# Editing a minibinder against Pasteurella multocida PM0504

A phenylalanine sits between two tyrosines on the strands of the target, the UPF0275 protein PM0504 from Pasteurella multocida. Elsewhere, the site includes an aspartate-rich loop and several helical residues. Every structure here is computed, and every verdict on binding is a prediction from a modelled interface rather than a measurement.

Target sequence: MRYKMKVRFKYYEFQGGIYQTCGVYESDNEENDGVITDYLSTIPGSYADNGFKVLAAVKDPTITRDWISSQAFDALIEHDQIKVGFYLLDDMEEEDIPDDVDERDTAPRFIPRKEFAYLLEKWLDFYHRPITDINYQEIIDTKEAYL

Starting binder, 76 residues: SIRPGYYRIRTLFLDKIRAVVIKNKETGEVEVDVYDAETNELISPDEVIIEVERDEPDSYTVKIAYDGEIYIRQVR

Each variant is made from and compared with the template, the best design so far. All edits are in the binder, and target residues are marked as such.

## Ser1→Gly/Lys63→Leu/Ala65→Leu/Glu69→Val

This variant is predicted to bind better and becomes the template. On strand 5, Leu63 takes over lysine's packing against target Tyr12 and Phe14, while Leu65 reaches target Gln15 as well as Phe14. Leucine plausibly suits these rings by covering them without burying a charge. The Gly1 backbone hydrogen-bonds to target Asp100 as well as Asp99, and position 69 still has no steady contact.

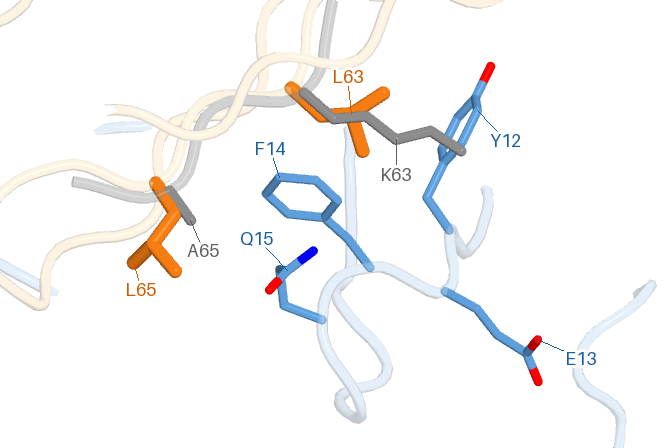
Lys63→Leu and Ala65→Leu beside target Tyr12, Phe14 and Gln15, with old side chains gray, new ones orange and target residues blue. In every panel, a dashed line is a polar contact in that particular model; a bond that most other predictions lack is treated as absent in the text.

## Ile9→Met/Leu12→Met/Asn40→Phe/Ile70→Glu

The variant ranks far worse, with no reliable pose, and is dropped. Ile9, Leu12 and Asn40 only graze the target in the template, but Ile70, on strand 6, lies against target Phe14 and Tyr19. A carboxylate would suit those rings poorly, though the other edits may also disturb the binder.

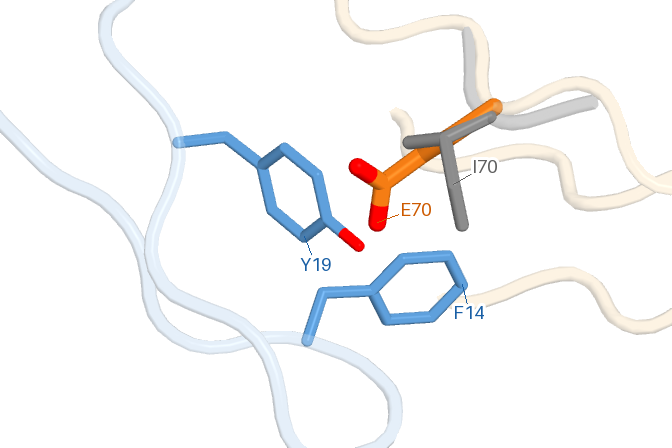
Ile70→Glu, overlaid on the template's pose, near target Phe14 and Tyr19.

## Tyr7→Glu/Thr61→Ile

These edits are predicted to boost binding and carry forward. On strand 5, Ile61 gives up threonine's hydrogen bond to target Tyr12 but still packs against it, suggesting that nonpolar cover is enough here. Position 7 has no steady contact either way. Binder Asp55 also gains salt bridges to target Arg8 and Lys10, while Leu63 loses touch with Tyr12.

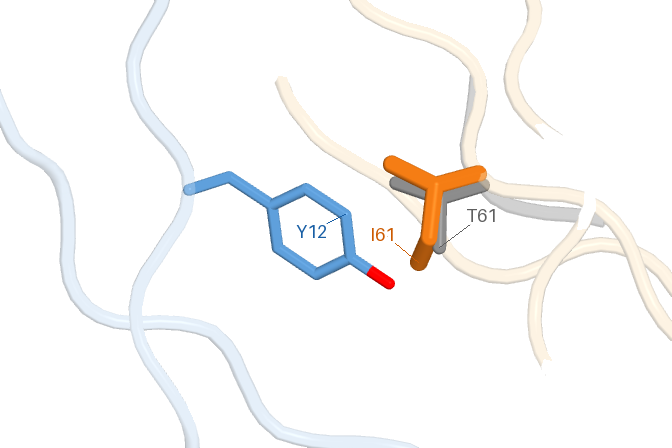
Thr61→Ile beside target Tyr12.

## Arg10→Lys/Lys23→Arg/Ile72→Pro

The ranking is essentially unchanged, so the template stays. Lys10, on strand 1, keeps arginine's salt bridge to target Asp38 but not the one to Asp105. Pro72, on strand 6, holds target Thr21 and releases Tyr19, while position 23 makes no lasting contact. The lost contacts may be dispensable, or offset by new packing elsewhere.

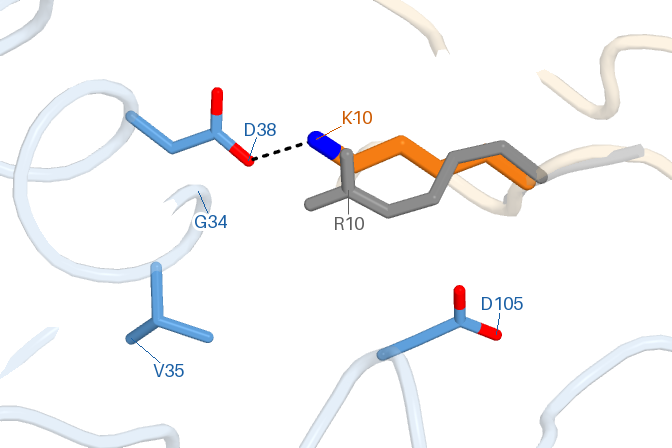
Arg10→Lys near target Asp38 and Asp105.

## Phe13→Val/Glu56→Val

Predicted binding is far worse, and neither edit is kept. Phe13, on strand 1, spans target Phe86, Val101 and Asp105, whereas valine reaches only Phe86 and probably leaves space unfilled. On strand 4, Val56 barely meets target Arg8, to which the Glu56 backbone was hydrogen-bonded. Either loss could matter.

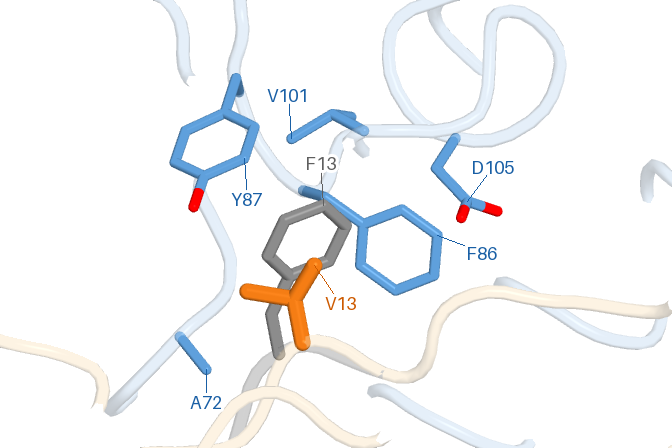
Phe13→Val among target Phe86, Val101 and Asp105.

## Gly1→Lys/Arg8→His/Tyr35→Asn/Arg73→Lys

This set is predicted to diminish binding sharply and is discarded. Binder Arg8, on strand 1, forms salt bridges with target Asp102 and Asp105 and a hydrogen bond to the Asp100 backbone. Histidine, shorter and mostly neutral, keeps none of these. Lys1 loses the bond to target Asp99, Asn35 has no steady contact, and Lys73 only brushes Asp38. The weakened hold on the acidic region is a likely cause.

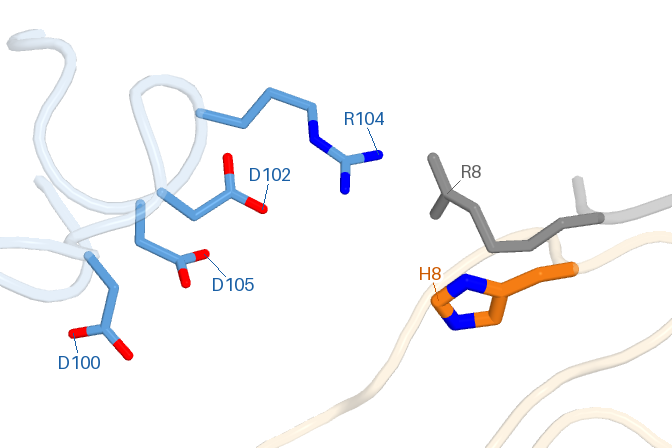
Arg8→His near target Asp100, Asp102, Arg104 and Asp105.

## Arg8→Ser/Arg18→Phe/Leu63→Ile

The result ranks far worse, leaving the template in place. Ser8 loses all of arginine's contacts, and Phe18, on strand 2, loses both the salt bridge to target Asp100 and the packing on Pro98. Ile63 touches target Tyr12 as well as Phe14, but the pose shifts. Removing two positive charges that face aspartates probably outweighs that gain.

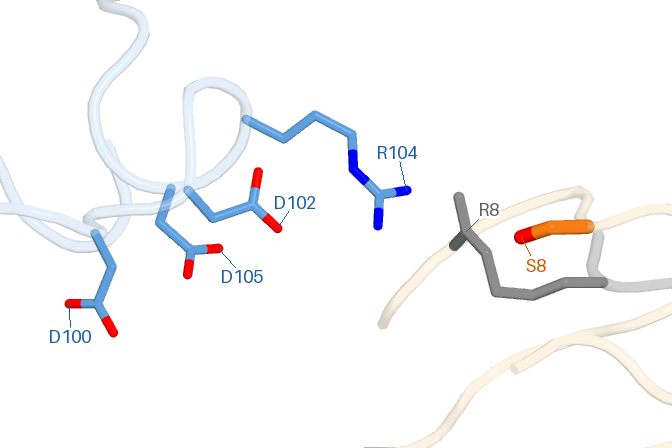
Arg8→Ser near target Asp100, Asp102, Arg104 and Asp105.

## Lys16→Asp/Ala37→Ser/Glu53→Ile/Arg54→Glu

This variant ranks better and is the new template. On strand 4, Ile53 packs against target Tyr12, which glutamate only grazed, again putting a nonpolar group on that ring. Ser37 just touches target Leu88, and positions 16 and 54 have no steady contacts. Binder Glu56 and Arg76 gain salt bridges to target Arg8 and Glu30, respectively, while Asp55 loses its bridge to Lys10, so Ile53 cannot take sole credit.

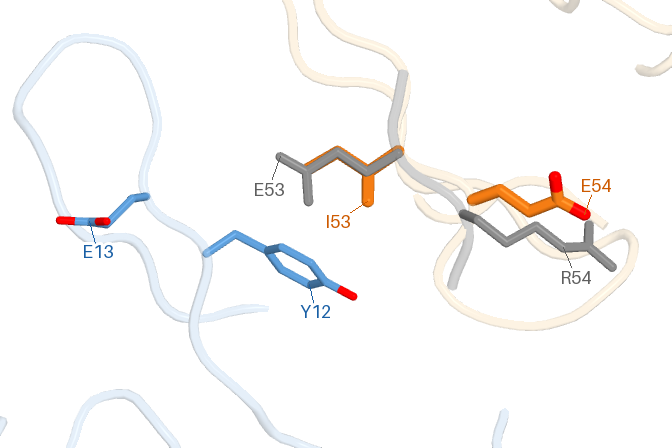
Glu53→Ile and Arg54→Glu beside target Tyr12 and Glu13.

## Ile61→Glu/Leu63→Gln/Ile64→Arg/Ile70→Thr

The design is predicted to bind far worse and is set aside. No dependable pose emerges. In the template, Ile61, Leu63 and Ile70 together cover target Tyr12, Phe14 and Tyr19, with Ile64 barely involved. Making all four polar or charged likely removes the hydrophobic face and may also unsettle the binder's sheet.

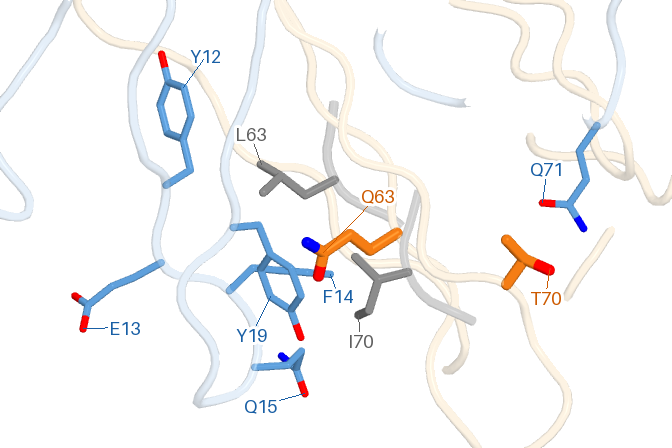
Ile70→Thr and Leu63→Gln, overlaid on the template's pose, near target Tyr12, Phe14 and Tyr19.

## Ile70→Val/Ile72→Pro

Predicted binding holds about level, and the template is retained. Val70 preserves packing on target Phe14 and Tyr19, so a slightly smaller branched hydrocarbon seems sufficient. Pro72 this time keeps target Tyr19 and lets go of Thr21. Both variants carrying this proline suggest that position 72 is fairly tolerant.

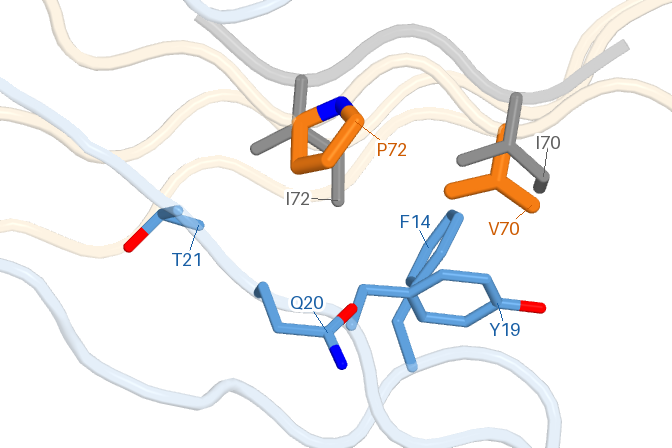
Ile70→Val and Ile72→Pro beside target Phe14, Tyr19 and Thr21.

## Ile61→Val/Ile64→Met/Ile70→Arg/Arg73→Gln

The combination ranks far worse and goes no further. Arg70 hydrogen-bonds to target Tyr19 and the Gln15 backbone but stops packing on Phe14, possibly a poor trade on an aromatic surface. Gln73, on strand 6, largely loses arginine's contact with target Asp38. Val61 still packs on target Tyr12, and position 64 remains marginal.

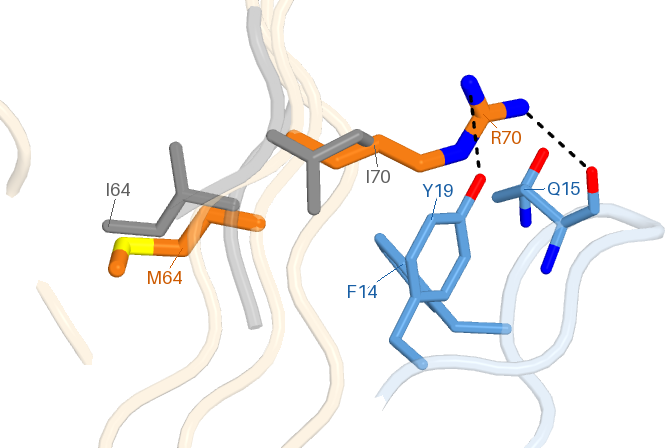
Ile70→Arg and Ile64→Met near target Phe14, Gln15 and Tyr19.

## Glu56→Arg/Ile70→Met

Together these are predicted to diminish binding greatly, so both are dropped. Arg56 replaces a salt bridge to target Arg8 with a nearby like charge, despite new hydrogen bonds to the backbone of target Val24 and Tyr25. Met70 keeps isoleucine's contacts with target Phe14 and Tyr19. Repulsion is the more evident explanation, although methionine's flexibility could also carry a cost.

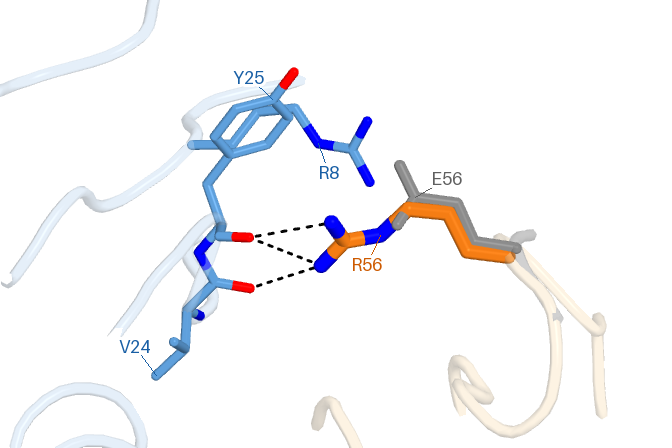
Glu56→Arg near target Arg8, Val24 and Tyr25.

## Arg8→Lys/Ile9→Leu/Phe13→Tyr

These strand 1 edits are predicted to improve binding and enter the template. Lys8 keeps the salt bridges to target Asp102 and Asp105 and the bond to Asp100, and adds a backbone hydrogen bond to Arg104. Leu9 retains its own backbone bond to that residue. Tyr13 packs on target Phe86, Leu89 and Asp105, leaves Val101, and hydrogen-bonds to Asp105. A ring with a polar tip appears to suit this mixed surface, even though binder Thr11 loses two hydrogen bonds.

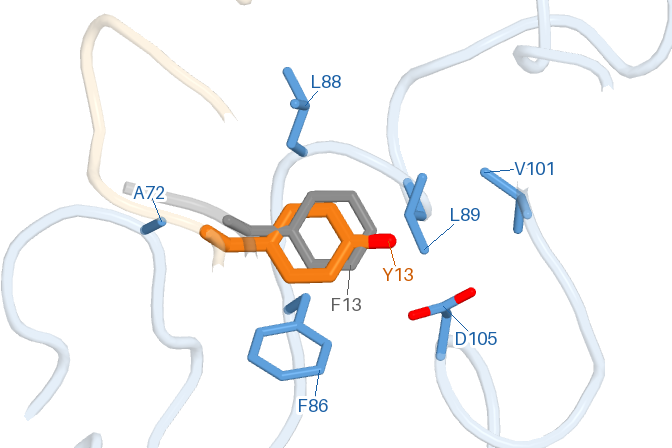
Phe13→Tyr among target Phe86, Leu89, Val101 and Asp105.

## Gly1→Asn/Lys8→Phe/Tyr13→Ile/Leu65→Trp

This variant ranks far worse and is not adopted. Phe8 cannot form salt bridges and loses every steady contact, while Ile13 retains only target Phe86. Asn1 drops the bond to target Asp99, and Trp65 keeps Phe14 but loses Gln15. The changes at 8 and 13 echo earlier losses of charge and ring size, and probably explain much of the fall.

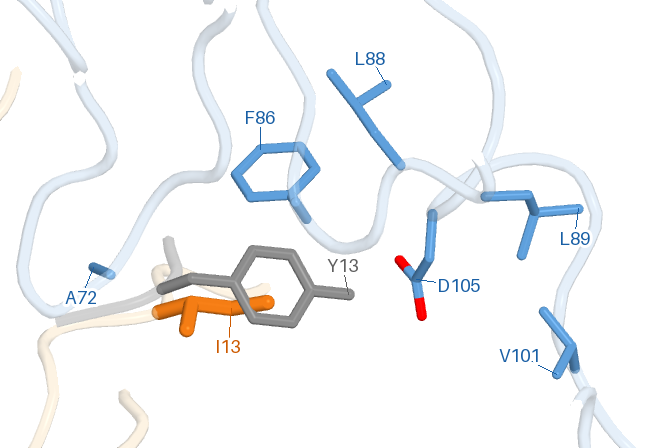
Tyr13→Ile among target Phe86, Leu89 and Asp105.

## Lys8→Arg/Tyr13→Phe/Leu63→Phe

With these edits the binder is predicted to bind worse, and the template stands. Arg8 keeps both salt bridges, but the backbone bonds from positions 8 and 9 to target Arg104 disappear. Phe13 packs more widely yet cannot hydrogen-bond to target Asp105, and Phe63 adds contact with target Tyr12. The result fits a preference for Lys8 and Tyr13, though the bulkier residue at 63 may contribute.

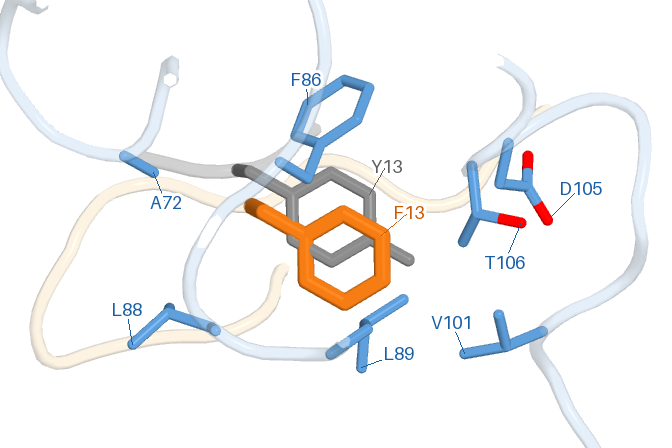
Tyr13→Phe among target Phe86, Leu89, Val101, Asp105 and Thr106.

## Ile49→Leu/Leu63→Asn/Gln74→Glu

The variant ranks worse and is not kept. Leu49, on strand 4, holds target Gln15 but loses Phe14, and Asn63 sets a polar amide against that same ring. On strand 6, Glu74 exchanges a hydrogen bond to the target Val24 backbone for one to Thr21. Poorer cover of Phe14 and a looser hold on Val24 may both count.

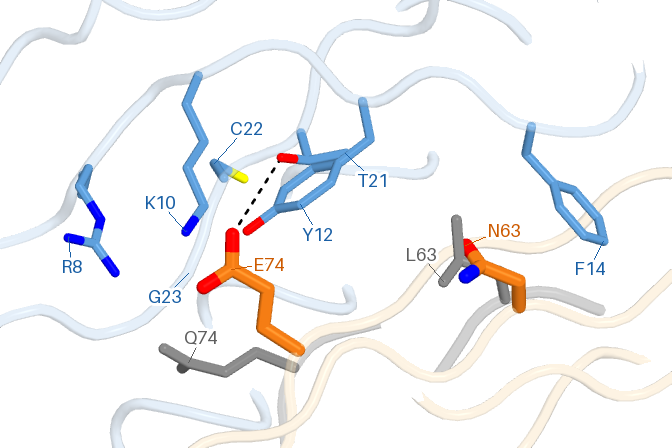
Gln74→Glu and Leu63→Asn near target Tyr12, Phe14, Thr21 and Gly23.

## The resulting design

The best design is the template established by Arg8→Lys/Ile9→Leu/Phe13→Tyr. It ranks far better than the start, and its interface is predicted with confidence.

Best sequence: GIRPGYEKLRTLYLDDIRAVVIKNKETGEVEVDVYDSETNELISPDEVIIEVIEDEPDSYIVLILYDGVIYIRQVR

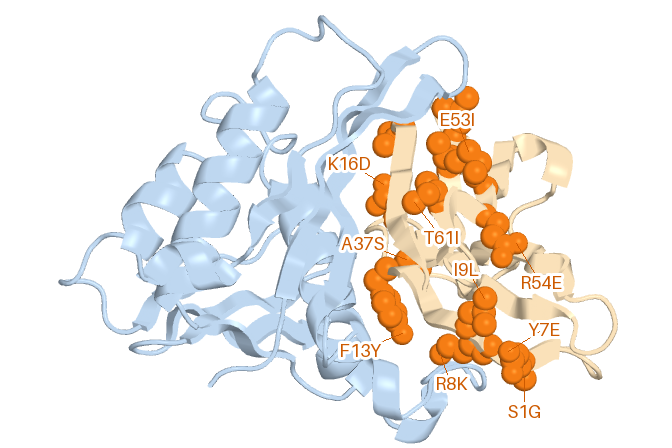
The whole complex, with the target pale blue, the binder pale orange and side chains that differ from the start as orange spheres.

## What the target wants

Because edits come in groups, these preferences are inferences. Over target Tyr12, Phe14 and Tyr19, the predictions favor branched hydrocarbons: isoleucine at binder positions 49, 53 and 61, leucine at 63 and 65, and isoleucine or valine at 70. Position 72 tolerates proline.

At the acidic region, they favor a long positive side chain at binder position 8, lysine in the best design, with Arg18 facing target Asp100 and Gly1 bonding to Asp99. Position 13 appears to need an aromatic ring, preferably a tyrosine that can hydrogen-bond to target Asp105. Around the edges, the favored design keeps binder Asp55 and Glu56 opposite target Arg8, a positive residue at 10 and Arg73 by target Asp38, and Gln74 on the target Val24 backbone.

The predictions argue against neutral residues at binder position 8, aliphatic ones at 13, a positive charge at 56, and polar or charged replacements in the hydrophobic face, especially at 70.